Engineer: An arginine in a helix of our target, a bacterial DUF2132 domain-containing protein, meets both chains of an antibody Fv.

The target sequence is: MPGEQPNNPLHGVTLKAMLTELVERRGWEQLASRIDIRCFRIDPSISSALKFLRRTDWARVKLERLYLADLRRRRRRDEGGSSGASSDARPLSP

The starting Fv is: VH: QITLKESGPTLVKPTQTLTLTCTFSGFSLSTDGVGISWIRQPPGKALEWLALIWDNGGSANNPSLKSRLTVTKDTSKNQVVLTMTNMDPVDTATYYCARAKGFQGLDYWGQGTLVTVSS VL: DIQMTQSPSSLSTSVGDRVTITCRASQGIDIMVAWYQQKPGKAPKLLIYEASNLQSGVASRFSGSGSGTDFTFTISSLQPEDVATYFCQQGVTSHFTFGQGTKLEIK

Modelled complex:
């Protein structure tokens, strides 16, 4: 079990869950355009991408940042958003 | 037999646009995970990747040169075209095209063509 | 941008000797390294992909190992035809980054 950290938005979220949701919402092609990793383009699968991400810290950090940006965008939309919005919804850059 | 061959001008003046064509046979860009990469090598120096275009039309350019590079394909002719704008004498190099297949690296290369940029 | 640092830059040794060339990536690339041989005036030839897989038609004296950031290319017993420049290359990102090369000669 990961150690408990107050206010950690990733608490209880597995790497597999983050990747699965990102792929479901964005598809592999859009994911690859945001995070330049060839295993997202070449015969991509959850299994093969997870294998790479578990061994590659910088890639995992990029995935986590993209997931958090998407989560923040969904929360704002679900709470009714503000007109004239300034937003942190921009995806994290590589 | 898988073959690739580069064609185009061998002498270009500074500021001109270079257009090189890679003509290949023995495979098609309709195969998943297959692409064509452009690589250059200045005389006596290291290999430098330029661009890649995949079977699905997706492409990537070397970020240090990306505003200068365009890569396109014509699947029916088995050709990939590299265009590089605003040539400078430092761009003098042998230019190669090579097949990218999955994670197997660049498994087949053309013989290369030397492009000299001078006034 | 993932940089590949190759060592040594040149090497002179005898026929029959074991040759070792190393390559270090600036960031983790798992096993996504390829090794190429280039003879003067010729295009590079792929020898090894995914760190340790020998390309079809390549002599068994060539081998590779490593994962993460540190990779090794080995010629178990140097032959006269192995005189060439050797390059490593990372294949994790679409920006294929090559090492600067190792020129191998026979003394």
């Amino acid at each position: 079990m990961p150690g408990e950290q107050p206010n950690n938005p990733l608490h209880g979220v597995t790497l597999k869950a983050m990747l699965t949701e990102l792929v479901e919402r964005r598809g592999w092609e859009q994911l690859a355009s945001r995070i330049d990793i060839r295993c997202f383009r070449i015969d991509p699968s959850i299994s093969s991408a997870l294998k790479f991400l578990r061994r590659t810290d910088w890639a995992r950090v990029k995935l986590e940042r993209l997931y958090l940006a998407d989560l923040r965008r969904r929360r704002r939309r679900d709470e009714g958003g503000s007109s004239g919005a300034s937003s942190d919804a921009r995806p994290l850059s590589p | 037999q898988i073959t690739l061959k580069e064609s185009g001008p061998t002498l270009v003046k500074p500021t001109q646009t270079l257009t090189l064509t890679c003509t290949f046979s023995g495979f098609s860009l309709s195969t998943d995970g297959v692409g064509i990469s452009w690589i250059r090598q200045p005389p006596g120096k290291a290999l430098e990747w330029l661009a890649l275009i995949w079977d699905n039309g997706g492409s990537a350019n070397n970020p240090s040169l990306k505003s200068r590079l365009t890569v396109t394909k014509d699947t029916s002719k088995n050709q990939v075209v590299l265009t590089m704008t605003n040539m400078d004498p430092v761009d003098t190099a042998t230019y190669y095209c090579a097949r990218a297949k999955g994670f197997q690296g660049l498994d087949y290369w053309g013989q290369g063509t030397l492009v000299t940029v001078s006034s | 941008d993932i940089q590949m640092t190759q060592s040594p830059s040149s090497l002179s040794t005898s026929v029959g000797d074991r040759v070792t060339i190393t390559c270090r990536a600036s960031q983790g690339i798992d096993i996504m390294v390829a090794w190429y041989q280039q003879k003067p005036g010729k295009a590079p030839k792929l020898l090894i992909y995914e760190a340790s897989n020998l390309q079809s038609g390549v002599a068994s004296r060539f081998s590779g190992s490593g994962s993460g950031t540190d990779f090794t290319f080995t010629i178990s017993s140097l032959q006269p035809e192995d005189v060439a420049t050797y390059f490593c290359q990372q294949g994790v990102t679409s920006h294929f980054t090559f090492g600067q090369g190792t020129k191998l000669e026979i003394k």

Numbering is sequential along each chain. H: and L: mark the heavy and light chains, and target residues have no prefix. How does the Fv sit?

Analyst: That arginine, R38, hydrogen-bonds with the backbones of H:G102, L:G91 and L:V92, while H:W54, H:F103 and L:F96 pack around it. The light chain also reaches D36 in a loop and the helical residues F52, R55 and W58. Every structure and outcome here is predicted, and none is measured. Each trial is compared with the baseline, the best design so far.

Engineer: What does L:S94→R do in CDR-L3?

Analyst: It comes out far behind in the prediction. The serine hydrogen-bonds to D36 through both backbone and side chain, and the variant has no reliable pose. Although arginine complements an aspartate's charge, it is probably too long to preserve that close geometry.

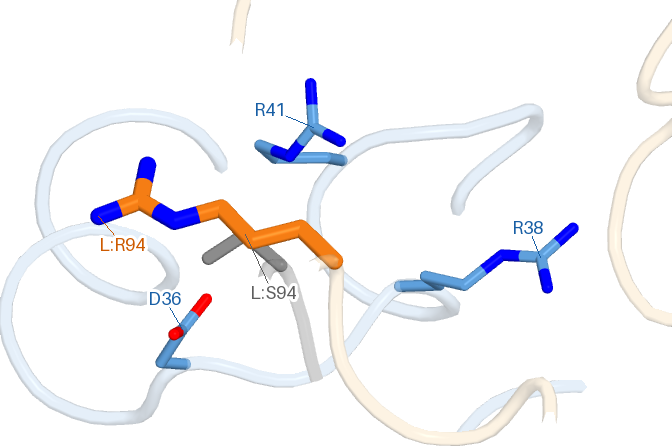
L:S94→R is shown with D36, R38 and R41, with the old side chain gray, the new one orange and target residues blue. Here and below, any dashes link polar atoms that lie close in one sampled model; only those that persist from model to model count as bonds in the text.

Engineer: And next door, L:H95→R?

Analyst: It is about level by the score, so the baseline stays. Histidine and arginine both only graze D36, which suggests little opportunity for charge pairing.

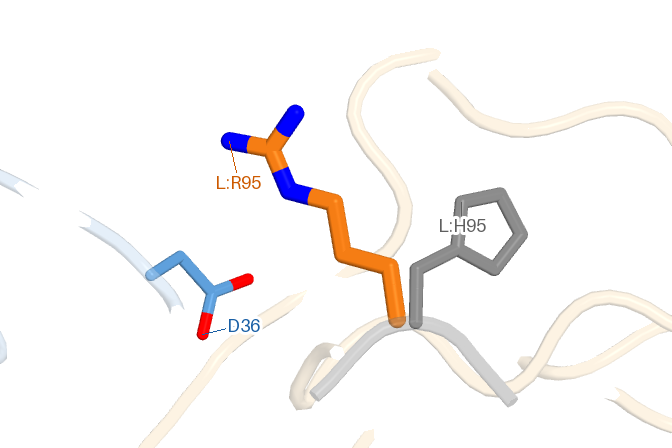
L:H95→R is shown beside D36.

Engineer: How does H:G102→W fare in CDR-H3?

Analyst: Predicted affinity decreases sharply. The glycine backbone hydrogen-bonds to R38, and with tryptophan the Fv cannot be placed confidently. A side chain may obstruct that close approach.

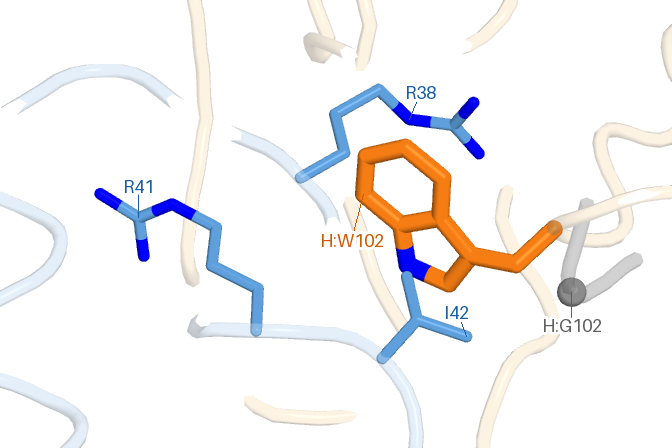
H:G102→W is laid onto the baseline pose near R38, R41 and I42.

Engineer: What about L:V92→Y in CDR-L3?

Analyst: It is far inferior by the score. Valine makes a backbone-to-backbone hydrogen bond with R38 and nestles against F52 and W58. The variant's pose is uncertain, but tyrosine plausibly overfills a space suited to a compact hydrophobic group.

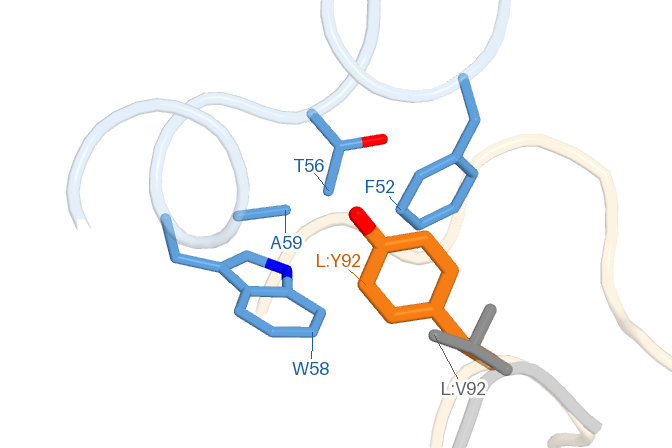
L:V92→Y is overlaid on the baseline pose with F52, T56, W58 and A59.

Engineer: In CDR-L1, what follows from L:D30→E?

Analyst: Predicted affinity decreases. Aspartate lies against F52 and R55 and forms a salt bridge with the latter, whereas glutamate yields no dependable pose. The charge is unchanged, so the extra length is the likely problem.

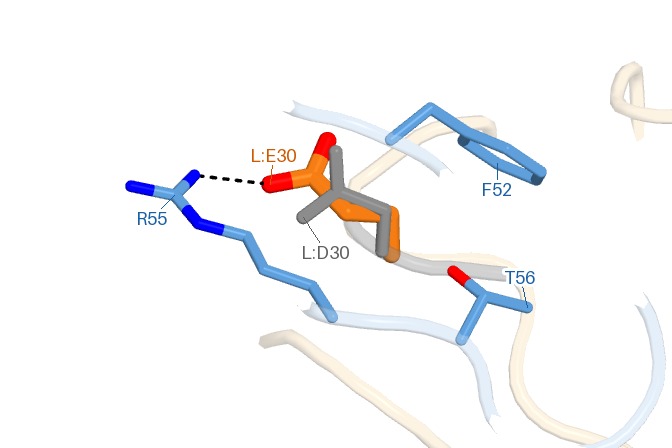
L:D30→E is shown with F52, R55 and T56.

Engineer: And L:G28→S in the same loop?

Analyst: That replacement comes out behind in the prediction. Glycine offers W58 a backbone hydrogen bond, and serine leaves the placement unresolved. The loop may need a conformation that glycine adopts more easily.

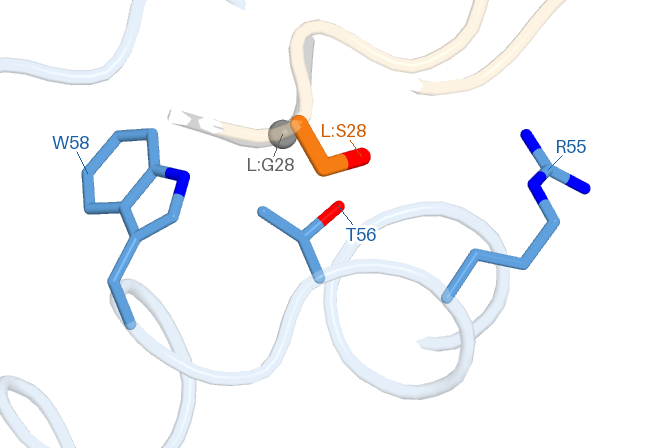
L:G28→S is shown with R55, T56 and W58.

Engineer: How about L:M32→F, also in CDR-L1?

Analyst: It is inferior by the score. Methionine has no consistent target contact and the variant has no trustworthy pose, so contacts do not explain this result.

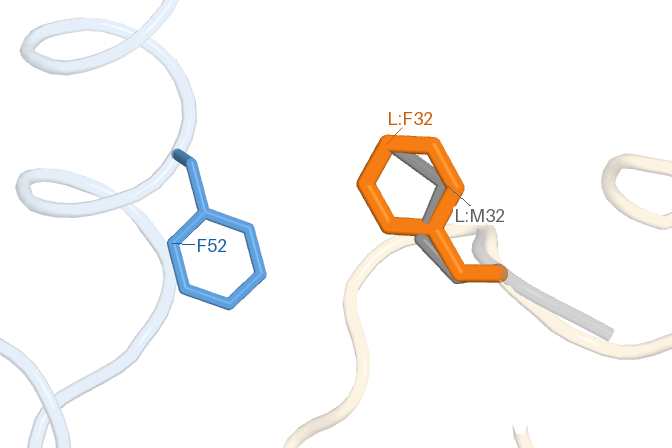
L:M32→F is shown near F52.

Engineer: What happens with L:V92→Q/L:S94→K/L:H95→R?

Analyst: Together they come out far behind in the prediction, with no settled pose. Losing valine's packing against F52 and W58 could matter, as could losing serine's bonds to D36. L:H95→R is neutral alone, but this trial cannot apportion blame.

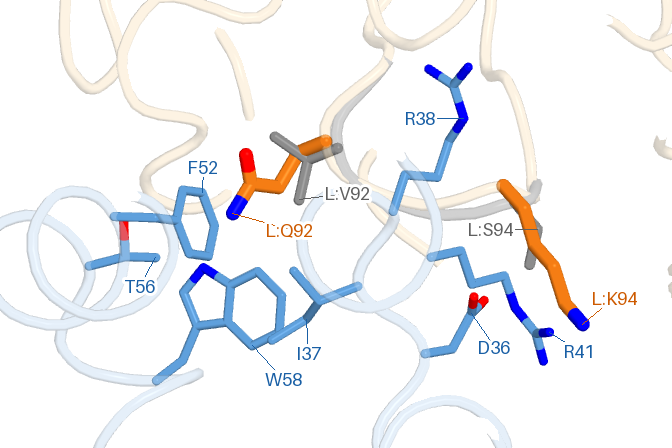
L:V92→Q/L:S94→K is laid onto the baseline pose with D36, I37, R38, R41, F52, T56 and W58.

Engineer: What does L:D30→G give?

Analyst: A large decrease in predicted affinity. Glycine has no side chain to pair with R55 or rest against F52, and the pose becomes uncertain. Taken with the glutamate result, this suggests that both charge and reach matter.

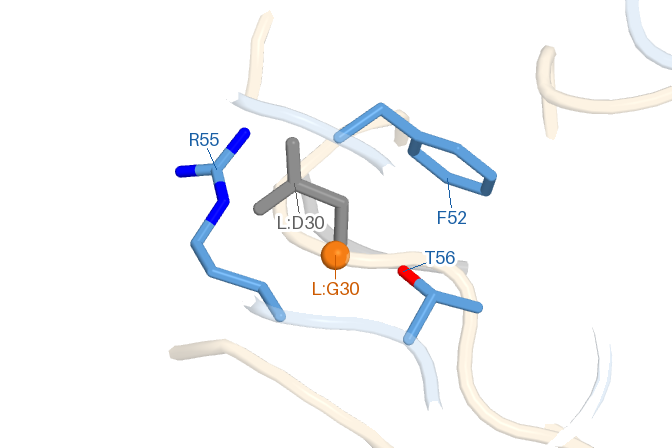
L:D30→G is shown with F52, R55 and T56.

Engineer: And L:S94→W?

Analyst: It is inferior by the score, though less so than arginine at this position. The hydroxyl that bonds to D36 is gone, and no clear pose emerges. Both results point toward a small hydrogen-bonding residue here.

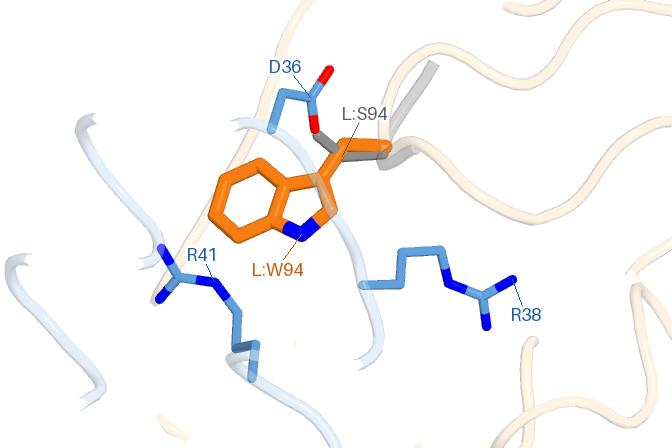
L:S94→W is shown with D36, R38 and R41.

Engineer: Where does L:G28→A land?

Analyst: Behind the baseline in the prediction. With the pose in doubt, the backbone bond to W58 cannot be confirmed. Alanine and serine both lose ground, so even a small side chain seems unwelcome.

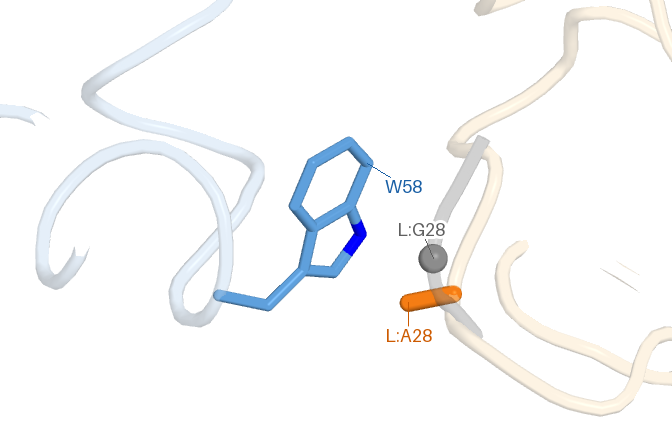
L:G28→A is shown beside W58.

Engineer: What about L:T93→R in CDR-L3?

Analyst: Predicted affinity decreases steeply. Threonine rests against D36, while the arginine variant cannot be positioned reliably. As at L:S94, fit near this aspartate appears to matter more than opposite charge.

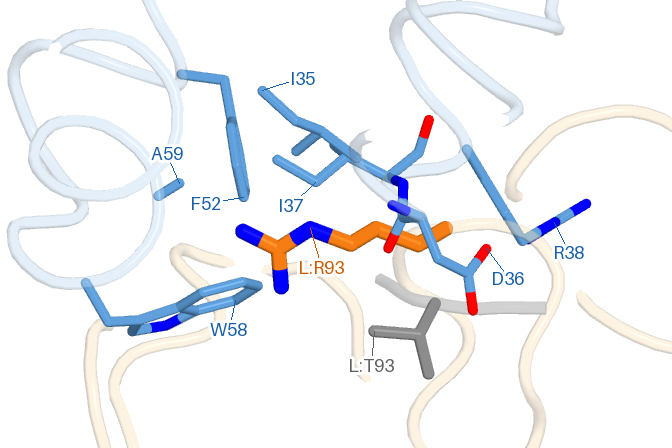
L:T93→R is overlaid on the baseline pose with I35, D36, I37, R38, F52, W58 and A59.

Engineer: How does H:G102→W/L:Q27→F/L:S94→K compare?

Analyst: It is far inferior by the score. The original residues contact R38, W58 and D36 respectively, and the variant has no convincing pose. H:G102→W causes a large drop alone and might be sufficient, so the other replacements cannot be judged separately. The starting design remains the baseline.

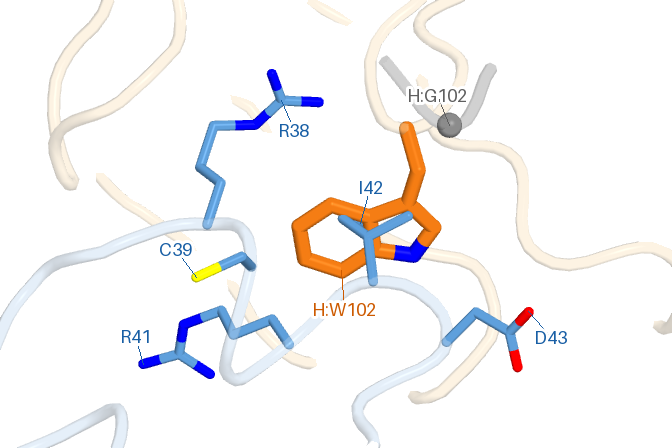
H:G102→W from this combination is laid onto the baseline pose with R38, C39, R41, I42 and D43.

Engineer: And H:D32→S/L:V33→L/L:H95→R?

Analyst: This combination comes out ahead in the prediction and becomes the baseline. H:32 in CDR-H1 and L:33 in CDR-L1 make no persistent target contact before or after, and L:95 still only brushes D36. Framework residue L:I2 stops packing against W58. These contacts do not explain the gain. Effects on loop shape are possible, but no single replacement can take the credit.

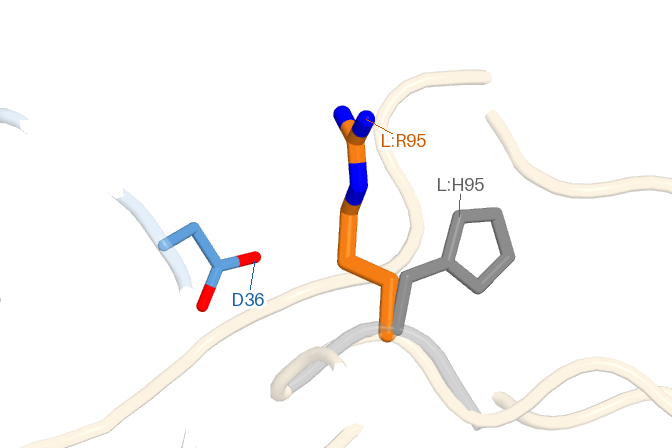
L:H95→R from this combination is shown beside D36.

Engineer: What does H:F103→K do in CDR-H3?

Analyst: Predicted affinity increases, and lysine is carried forward. Phenylalanine packs against R38, C39 and I42, whereas lysine hardly reaches R38. L:Q27 also loses its contact with W58. With less packing visible, the contacts leave this gain unexplained.

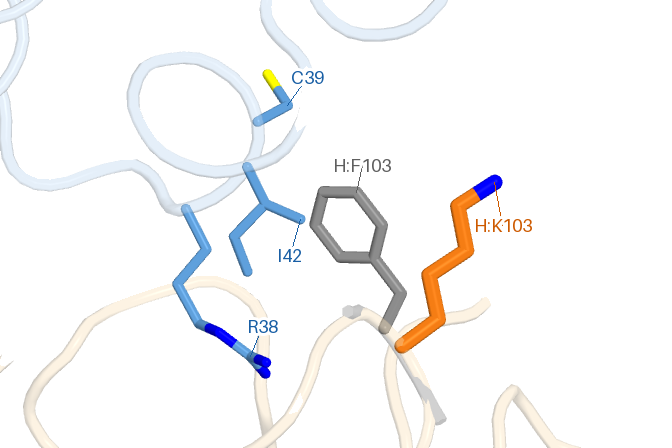
H:F103→K is shown with R38, C39 and I42.

Engineer: And beside it, H:G102→K?

Analyst: It comes out far behind in the prediction, so glycine stays. The backbone hydrogen bond to R38 gives way to lysine packing against I42, and the pose shifts. As with tryptophan, a side chain seems to keep this backbone from its place beside R38.

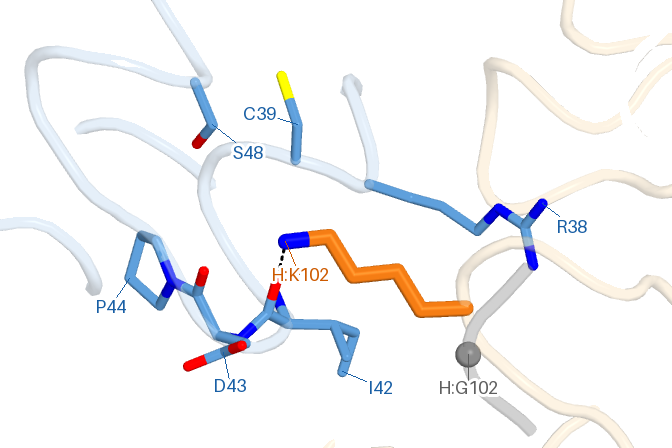
H:G102→K is shown with R38, C39, I42, D43, P44 and S48.

Engineer: How does H:N56→G fare in CDR-H2?

Analyst: It is superior by the score and joins the baseline. Asparagine only skims E29 and R41, and glycine has no stable contact. Elsewhere, L:Q27 regains W58, while H:W54 stops packing against R38 and I42. Glycine may let the loop settle differently, though the contacts give no clear cause.

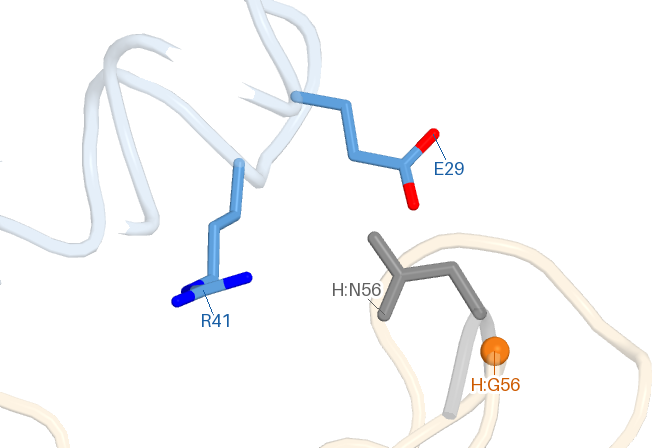
H:N56→G is shown with E29 and R41.

Engineer: What does H:K103→F do on this baseline?

Analyst: Predicted affinity increases, and phenylalanine is kept. Lysine by now has no lasting target contact, while the ring again packs against R38, C39 and I42, a plausible fit to their nonpolar surfaces. The opposite replacement is favored when H:N56 is present, so the preference here appears to depend on the surrounding loops.

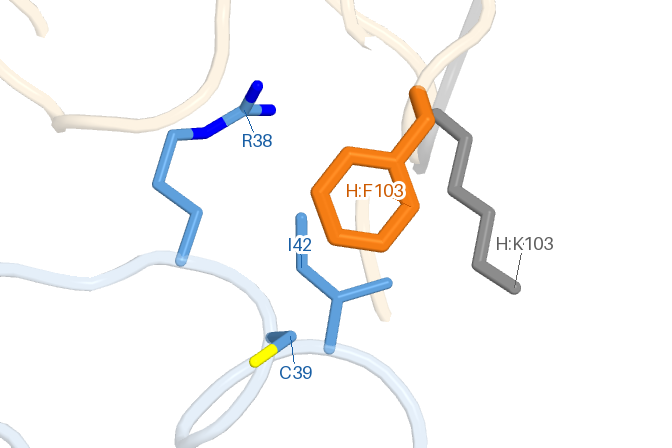
H:K103→F is shown with R38, C39 and I42.

Engineer: Which design is best overall?

Analyst: The one carrying H:D32→S/H:N56→G/L:V33→L/L:H95→R. It comes out far ahead of the start in the prediction, with a confidently modelled interface.

Its sequence is: VH: QITLKESGPTLVKPTQTLTLTCTFSGFSLSTSGVGISWIRQPPGKALEWLALIWDGGGSANNPSLKSRLTVTKDTSKNQVVLTMTNMDPVDTATYYCARAKGFQGLDYWGQGTLVTVSS VL: DIQMTQSPSSLSTSVGDRVTITCRASQGIDIMLAWYQQKPGKAPKLLIYEASNLQSGVASRFSGSGSGTDFTFTISSLQPEDVATYFCQQGVTSRFTFGQGTKLEIK

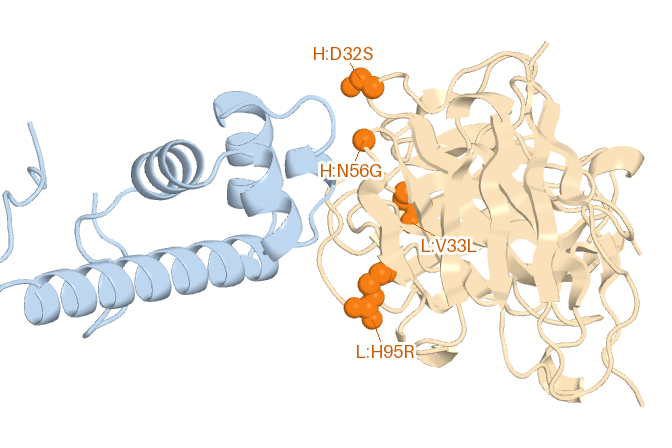
The whole final complex is shown with the target pale blue, the binder pale orange and side chains that differ from the start as orange spheres.

Engineer: So what does this target want from a binder?

Analyst: The predictions favor holding R38 with backbone hydrogen bonds from H:G102, L:G91 and L:V92, flanked by the aromatic rings of L:F96 and, in this final context, H:F103. Nearby, H:W54 now lies against R41. They also favor a small hydroxyl side chain at L:94 for D36, a compact hydrophobic one at L:92 for F52, and a short acidic one at L:30 for R55. W58 is met by L:Q27 and the backbone of L:G28.

The retained replacements all lie at or beyond the edge of the interface. Within it, the predictions argue against adding side chains at H:G102 or L:G28, lengthening or removing the acid at L:D30, and putting bulky or long basic residues at L:92 through L:94, even with the negative charge of D36 close by.